# Interface substitutions in an antibody Fv against ApaG

The binder covered a β-sheet surface of the Chromatiales protein ApaG, along with a neighboring helical turn and loops. This surface offered exposed strand backbone, hydrophobic patches and scattered charges.

Target: MSFLNDFFCNAPNDPRAEAIEVIPRAVYVPQHSDPDSNRFAFGYEIRIINHGEQTVQLMNRHWRIDMGNGCIQEVRGDGVVGEQPKIAPESEHRYQSGAVIESPAGRMWGDYGFIDEQGDSFKVCIPIFHLVAPSDYRPLH

Starting Fv: VH: QVQLVQSGAEVKKPGASVKVSCKAFGYTFTNSYIHWVRQAPGQGLEWVGWINAKSGGTRYAQKFQGRVTMTRDTSISTAYMELSRLRSDDTAVYYCARTPIDNGFAMLSWGQGTMVTVSS VL: DIQMTQSPSSVSASVGDRVTIACQASQYIINYLNWYQQRPGKAPQLLIYAASSLRSGVPSRFSGSGSGTDFTLTINSLQPEDFATYYCQQTYAQPYTFGGGTKLEIK

Folding the sequences together gives this model.
Amino acid sequence: MSFLNDFFCNAPNDPRAEAIEVIPRAVYVPQHSDPDSNRFAFGYEIRIINHGEQTVQLMNRHWRIDMGNGCIQEVRGDGVVGEQPKIAPESEHRYQSGAVIESPAGRMWGDYGFIDEQGDSFKVCIPIFHLVAPSDYRPLH
Amino acid sequence: QVQLVQSGAEVKKPGASVKVSCKAFGYTFTNSYIHWVRQAPGQGLEWVGWINAKSGGTRYAQKFQGRVTMTRDTSISTAYMELSRLRSDDTAVYYCARTPIDNGFAMLSWGQGTMVTVSS
Amino acid sequence: DIQMTQSPSSVSASVGDRVTIACQASQYIINYLNWYQQRPGKAPQLLIYAASSLRSGVPSRFSGSGSGTDFTLTINSLQPEDFATYYCQQTYAQPYTFGGGTKLEIK
Repeated sequence: MSFLNDFFCNAPNDPRAEAIEVIPRAVYVPQHSDPDSNRFAFGYEIRIINHGEQTVQLMNRHWRIDMGNGCIQEVRGDGVVGEQPKIAPESEHRYQSGAVIESPAGRMWGDYGFIDEQGDSFKVCIPIFHLVAPSDYRPLH
Repeated sequence: QVQLVQSGAEVKKPGASVKVSCKAFGYTFTNSYIHWVRQAPGQGLEWVGWINAKSGGTRYAQKFQGRVTMTRDTSISTAYMELSRLRSDDTAVYYCARTPIDNGFAMLSWGQGTMVTVSS
Repeated sequence: DIQMTQSPSSVSASVGDRVTIACQASQYIINYLNWYQQRPGKAPQLLIYAASSLRSGVPSRFSGSGSGTDFTLTINSLQPEDFATYYCQQTYAQPYTFGGGTKLEIK
């Protein structure tokens, strides 16, 4: 049985979460990769857009990473790239980072923990996105 | 809070080996690569190599190939670097540094360093 | 191996000064260039990654610029805590090489 469906985020029916748009994108980075040692690196950018009426603050992240070899690793941490940004109404936060997986193809998904202006917590899903090296960089064997 | 804690200073004779440890706190050890970087007294930084904490896979800088071995013990969240056939020019502070698998392009956390002195 | 050349090797400056440190790669590295600060007796700390992206918590008086082979770290309005050694590092290709460092000293 695949455990991937069990790890997909089910955000509650919460207007605060529905107002936050998360847009990931990724690109293979051959220069940070080492295929002979099963290291496949991808740059990714996350845009987080607040369509709501309150300022929200991103407090933590929970990543699920399909390493491409049958293993899913989970990463939890405070903030994103050392920040816990406050995102005002009609504003966005962007950050860039790099993910490392163990196959030329994998994927990432997860959730962010936010607080509203009252300090109450809510979660926002990070949509699944694919980490795929172009065929020119995949191991032939 | 993420922290890397290294073993204490070592004094060795030429021809001996040294093994430095790096214990990780505050994150899931297997979600990172551990890099080793050394700094000779009064000199700059030199990358030695990395180990994938999950798989145990390694890559070494060519000048250390054949003399360095990097290992880890996931049950105690500890990485090791062993350098053999020591020479006086191996005298340096040896740092461990981590690159998380979700932020792998920069060394975000560093150990405090381990001074290794090689003298006759 | 990619060689990283920093200049100058040392700088004397006063609090309030503006300092510029250069780093040149021996080949094209796009923007895979990090800057680290090292205070005496301490481990290096990341300041800037991807040539120009400030790590969170780093004061805005620090900035990075450049791409390709020529990179610059700029410190505006020096503070007492900025007197340290600064290293660039390329992460374009292994081995991940560092520049020789620039020691910033109080005048």

All binding effects were estimated from computed structures, and none was tested experimentally. H: and L: mark the binder's heavy and light chains, and unprefixed residues belong to ApaG. Numbering is sequential along each chain. Each mutant was built on and compared with the running best, initially the starting Fv.

## H:Thr30→Leu

H:Thr30→Leu was expected to hurt binding badly. The CDR-H1 threonine had hydrogen-bonded to Gln73 through its backbone, and the mutant had no reliable pose. Leucine retains those backbone atoms, so this contact did not explain the loss.

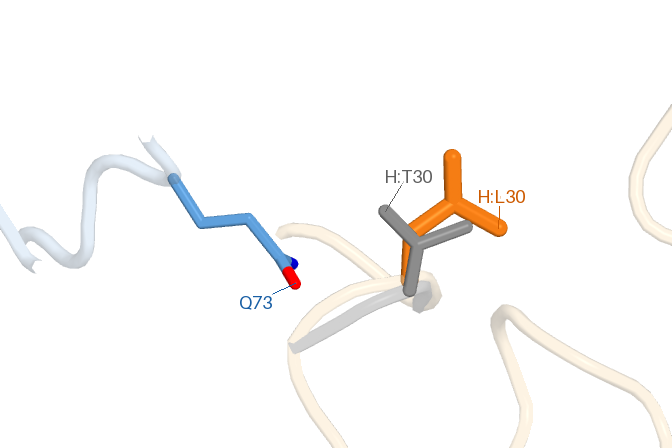
H:Thr30→Leu beside Gln73, with the old side chain gray, the new one orange and the target blue. Throughout, dashed lines are the polar contacts of just the one model drawn; only those that persist from model to model count as bonds in the text.

## H:Ile101→Leu and L:Tyr32→Phe

Together, H:Ile101→Leu and L:Tyr32→Phe were predicted to be strongly deleterious. In CDR-H3, H:Ile101 had rested against Ile65, Met67, Gln73 and Val75 and paired with the Val100 backbone. In CDR-L1, L:Tyr32 had covered Val29, Gln31 and His32. The mutant could not be placed confidently, perhaps because of the shifted branch, the missing hydroxyl or both.

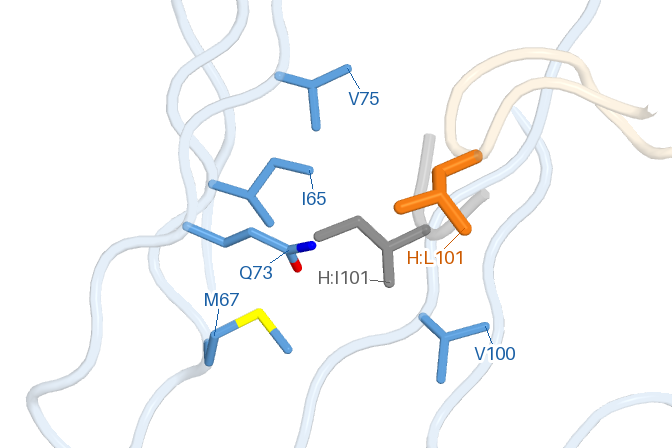
H:Ile101→Leu among Ile65, Met67, Gln73, Val75 and Val100.

## H:Tyr33→Trp and H:Asp102→His

The mutant carrying H:Tyr33→Trp and H:Asp102→His was far less likely to bind, by the model. H:Tyr33 had contacted Arg39 and Val100, while H:Asp102 had formed a salt bridge with Arg61 beside Trp63 and Val75. No dependable complex emerged. Histidine lacks the negative charge that suits arginine, although the bulkier tryptophan may also have interfered.

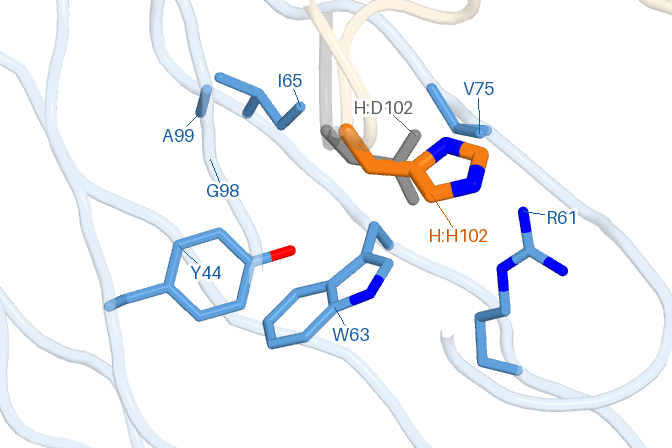
H:Asp102→His near Tyr44, Arg61, Trp63 and Val75.

## H:Phe105→Met and L:Thr91→Val

Combining H:Phe105→Met with L:Thr91→Val was expected to reduce affinity sharply. The phenyl ring had lain against His32, Ala41, Gly43 and Gly98, and L:Thr91 had hydrogen-bonded to His32. Losing either the flat ring or the hydroxyl could explain why the pose became uncertain.

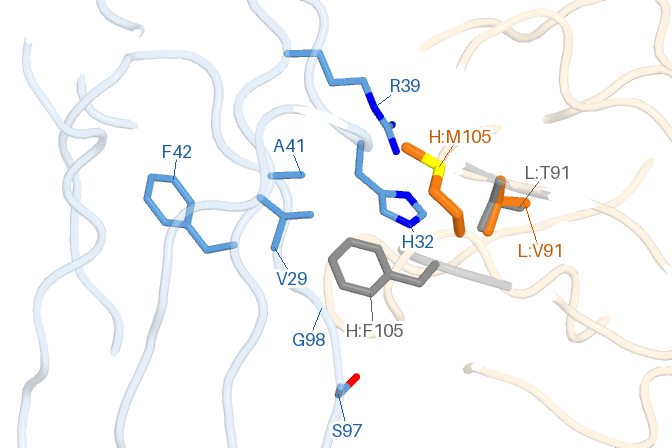
H:Phe105→Met and L:Thr91→Val overlaid on the earlier pose, near His32, Ala41 and Gly98.

## H:Gly104→Val

H:Gly104→Val was predicted to be roughly neutral and was not kept. Valine preserved the backbone hydrogen bond to Gly98 and added packing against Gly98 and Val100. Elsewhere, H:Asp102 gained a hydrogen bond to Trp63, but CDR-H2 lost contacts with Ser37, Cys71 and Glu102. The gains and losses may have canceled.

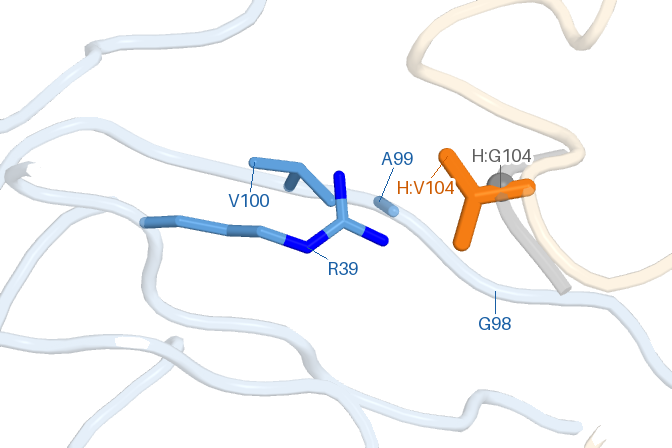
H:Gly104→Val beside Arg39, Gly98, Ala99 and Val100.

## L:Thr91→Ser

L:Thr91→Ser was expected to hurt considerably. This CDR-L3 threonine had hydrogen-bonded to His32 through both backbone and side chain. Serine retains a hydroxyl, yet gave no convincing pose, suggesting that threonine's methyl group helped orient it or support the loop.

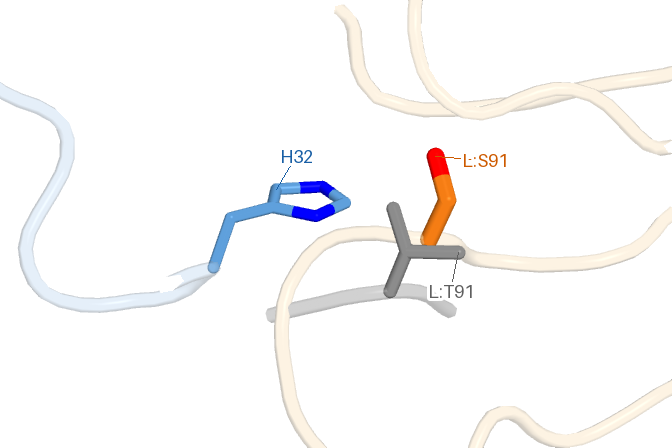
L:Thr91→Ser next to His32.

## H:Asn103→Pro

By the model, H:Asn103→Pro made binding much less likely. The asparagine had hydrogen-bonded to Ser97 and paired its backbone with Gly98. Proline lacks both a polar side chain and a backbone NH, and it restricts loop geometry, which plausibly explained the absence of a settled pose.

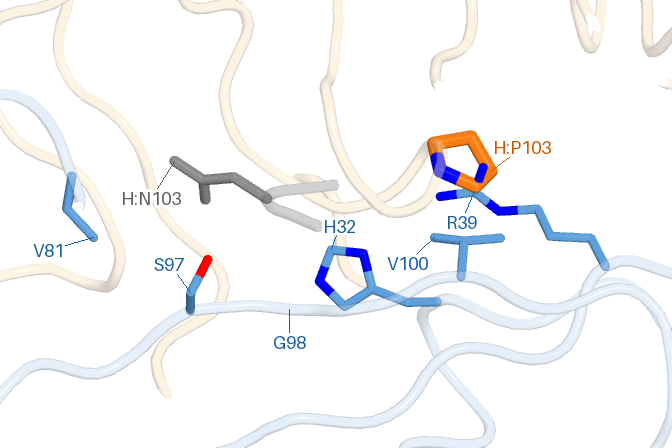
H:Asn103→Pro overlaid on the earlier pose, near Val81, Ser97 and Gly98.

## H:Asn52→Pro and L:Tyr32→Arg

The pair H:Asn52→Pro and L:Tyr32→Arg was predicted to be highly deleterious. H:Asn52 had hydrogen-bonded to Glu102, and L:Tyr32 had leaned on Val29 and the helical turn. The complex could not be modeled reliably. Proline may have distorted CDR-H2, or flexible, charged arginine may have replaced the ring poorly.

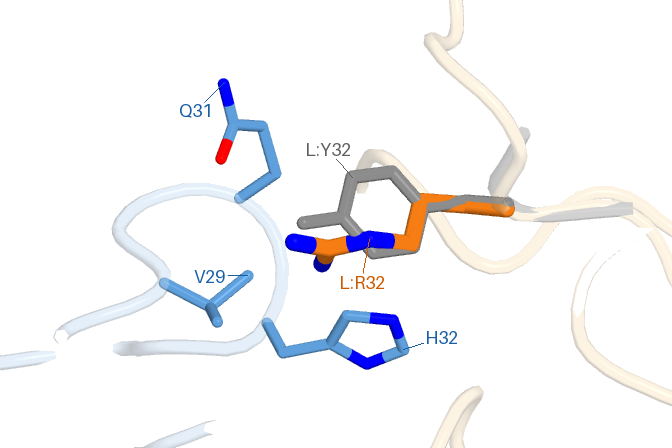
L:Tyr32→Arg overlaid on the earlier pose, beside Val29, Gln31 and His32.

## H:Tyr33→Gln

H:Tyr33→Gln was expected to reduce affinity greatly. The CDR-H1 tyrosine had packed against Arg39 and Val100, whereas the mutant found no clear placement. Glutamine probably could not supply the same broad, rigid surface.

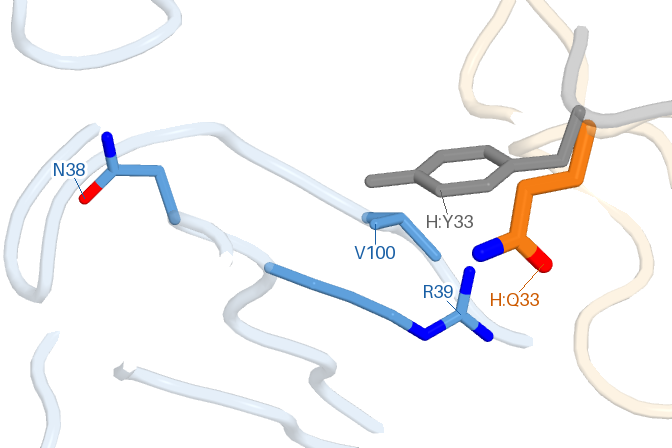
H:Tyr33→Gln overlaid on the earlier pose, near Asn38, Arg39 and Val100.

## H:Ala106→Thr and L:Gln94→Leu

H:Ala106→Thr with L:Gln94→Leu was predicted to be strongly beneficial, and this mutant became the running best. H:Ala106 had made no persistent target contact, and neither new residue did, so the hydrogen bond from L:Gln94 to Asp34 disappeared.

Elsewhere, H:Trp50 gained packing against Asp34, H:Phe105 reached Val100, and the H:Gly104 backbone bonded to Ser97, while contacts with Ser37 and Met67 were lost. The benefit may have come indirectly from loop adjustment, and could not be assigned to either substitution.

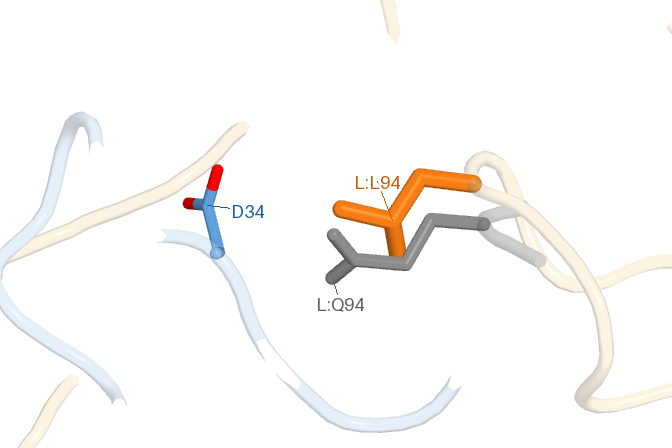
L:Gln94→Leu beside Asp34.

## H:Lys54→Asn and L:Tyr92→Val

Introducing H:Lys54→Asn and L:Tyr92→Val was expected to hurt. In CDR-H2, lysine's salt bridge to Glu102 and packing against Cys71 and Gln73 gave way to hydrogen bonds with Gln73 and Glu102. H:Asn31 lost its own bond to Gln73, although H:Ile101 regained Met67. Like the tyrosine, L:Val92 touched Gln31. The lost charge may have mattered, but so may the smaller light-chain residue.

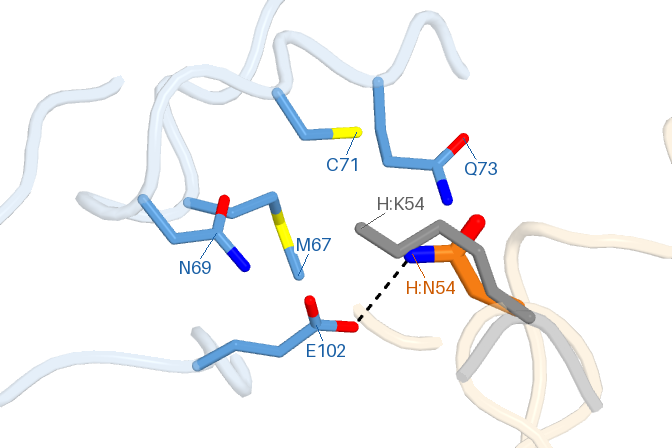
H:Lys54→Asn near Cys71, Gln73 and Glu102.

## H:Ile101→Leu and H:Asn103→Asp

With H:Ile101→Leu and H:Asn103→Asp, the Fv was much less likely to bind, by the model. The isoleucine had contacted Gln73, Val75 and the Val100 backbone, and the asparagine had bonded to Ser97 and Gly98. No trustworthy pose remained. Altered branching or a partly buried charge could have been responsible, but neither substitution was tried alone.

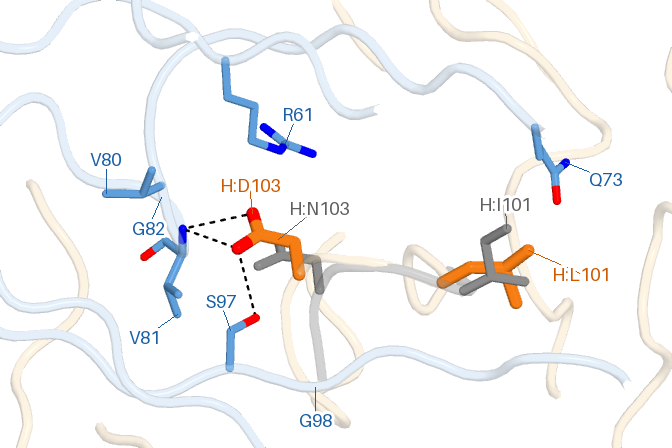
H:Ile101→Leu and H:Asn103→Asp near Arg61, Gln73, Ser97 and Gly98.

## H:Asn31→Lys

H:Asn31→Lys was predicted to be severely deleterious. The CDR-H1 asparagine had hydrogen-bonded to Gln73 and the Glu74 backbone while touching Val75. The mutant's placement was uncertain, possibly because long, charged lysine could not reproduce the short amide's geometry.

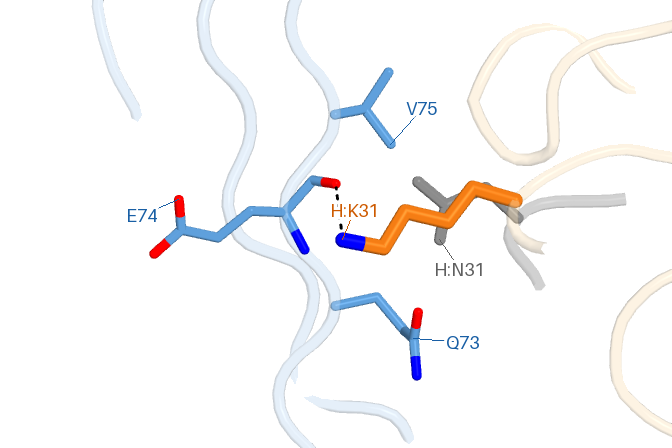
H:Asn31→Lys beside Gln73, Glu74 and Val75.

## H:Ser55→Asn and H:Asp102→Glu

H:Ser55→Asn plus H:Asp102→Glu was expected to reduce affinity substantially. H:Ser55 had only grazed Glu102, whereas H:Asp102 had engaged Tyr44, Arg61, Trp63 and Val75. Although the charge was preserved, no well-defined complex resulted. Glutamate may have been too long for the site, though the CDR-H2 substitution could have contributed.

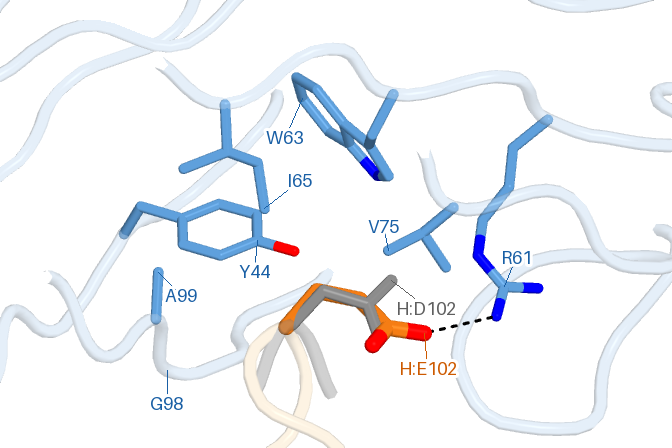
H:Asp102→Glu among Tyr44, Arg61, Trp63 and Val75.

## L:Thr91→Arg and L:Tyr92→Phe

The substitutions L:Thr91→Arg and L:Tyr92→Phe were expected to hurt greatly. In the running best, L:Thr91 had only brushed Gln31 and His32, and L:Tyr92 had rested on Gln31. Those contacts did little to explain the lack of a credible pose, though arginine may have crowded the helical turn.

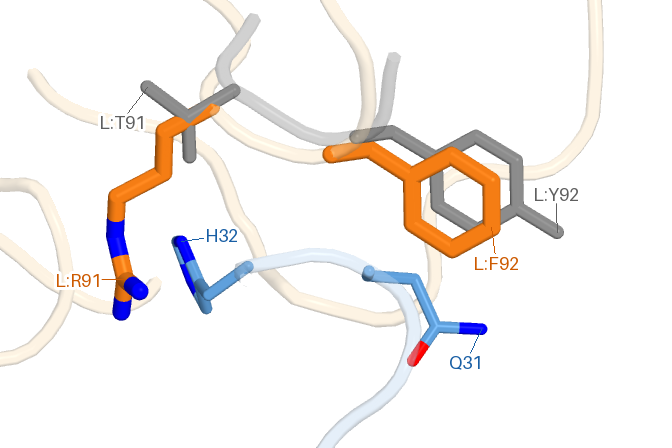
L:Thr91→Arg and L:Tyr92→Phe overlaid on the earlier pose, beside Gln31 and His32.

## H:Thr30→Tyr and H:Asn31→Leu

H:Thr30→Tyr and H:Asn31→Leu made binding far less likely, by the model. The original residues had held the strand from Gln73 to Val75, and the mutant did not dock convincingly. Leucine cannot make the amide's hydrogen bonds, and tyrosine's bulk may have added strain.

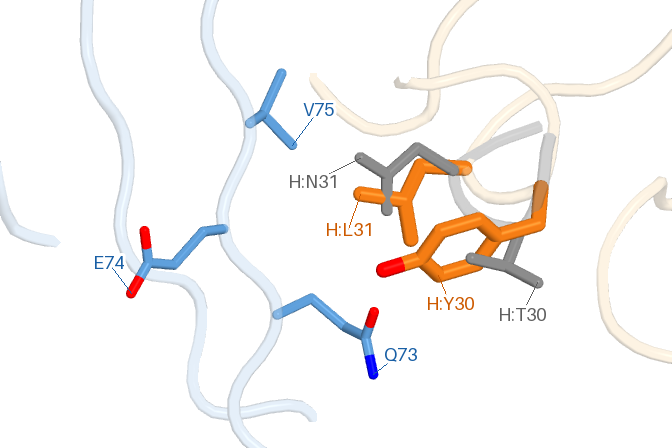
H:Thr30→Tyr and H:Asn31→Leu along Gln73, Glu74 and Val75.

## H:Gly104→Val alongside H:Thr106 and L:Leu94

In this background, H:Gly104→Val was expected to enhance affinity greatly, and it was kept. Glycine had bonded through its backbone to Ser97 and Gly98. Valine retained the Gly98 bond and laid its side chain against Gly98, Ala99 and Val100, a nonpolar stretch suited to its methyl groups.

The pose shifted: H:Asp102 gained a hydrogen bond to Trp63, H:Phe105 met Ser97, and H:Thr106 reached Val81. H:Tyr33 left Arg39 and Val100, and H:Trp50 left Asp34. Since the same substitution had earlier been predicted to be neutral, its benefit apparently depended on H:Thr106, L:Leu94 or both.

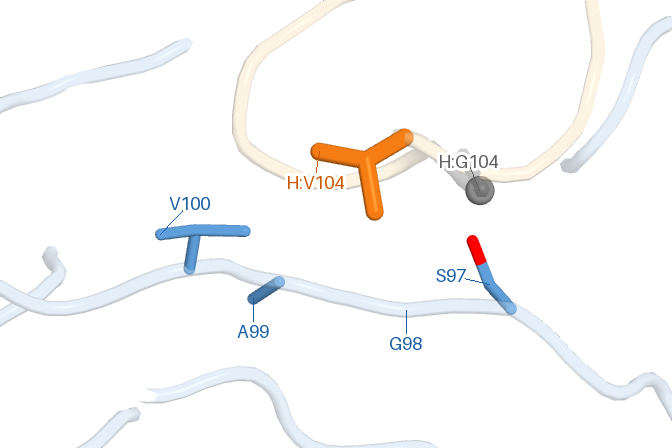
H:Gly104→Val beside Ser97, Gly98, Ala99 and Val100.

## The design with H:Gly104→Val, H:Ala106→Thr and L:Gln94→Leu

The overall best carried these three substitutions and was predicted to be far more likely to bind than the starting Fv. In its confidently modeled interface, L:Leu94 now touched His32.

Final Fv: VH: QVQLVQSGAEVKKPGASVKVSCKAFGYTFTNSYIHWVRQAPGQGLEWVGWINAKSGGTRYAQKFQGRVTMTRDTSISTAYMELSRLRSDDTAVYYCARTPIDNVFTMLSWGQGTMVTVSS VL: DIQMTQSPSSVSASVGDRVTIACQASQYIINYLNWYQQRPGKAPQLLIYAASSLRSGVPSRFSGSGSGTDFTLTINSLQPEDFATYYCQQTYALPYTFGGGTKLEIK

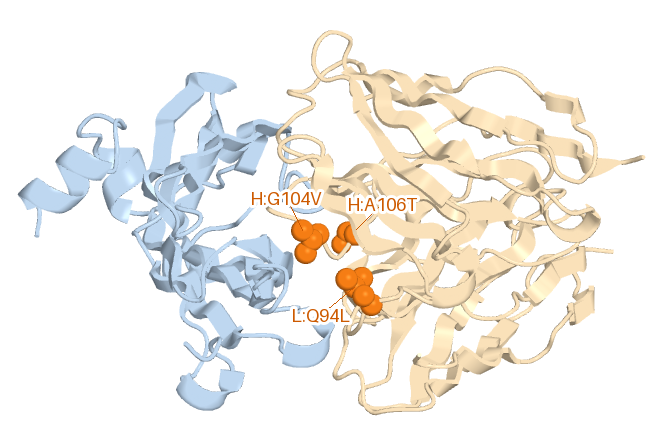
The final complex, with ApaG pale blue, the binder pale orange and the substituted side chains as orange spheres.

## What the predictions favor against ApaG

The predictions favored a CDR-H3 that paired its backbone with Gly98 and packed closely around that strand. The preferred side chains were β-branched H:Ile101 against Ile65 and Val75, short acidic H:Asp102 facing Arg61, neutral polar H:Asn103 at Ser97, and aromatic H:Phe105 beside His32. Compact, hydrophobic H:Val104 was favored only in the background containing H:Thr106 and L:Leu94.

Around this core, the models preferred H:Thr30 and the small amide of H:Asn31 near Gln73, aromatic H:Tyr33, and L:Thr91 at the helical turn. Support for H:Lys54, H:Ile101, H:Asp102, H:Phe105 and the rings of L:Tyr32 and L:Tyr92 was less direct, because they were changed only in double mutants.

The predictions argued against proline in the paired stretch of CDR-H3 and against larger residues at H:Thr30 or H:Asn31. They also argued against assuming that a similar side chain would fit, since even serine in place of L:Thr91 was strongly disfavored.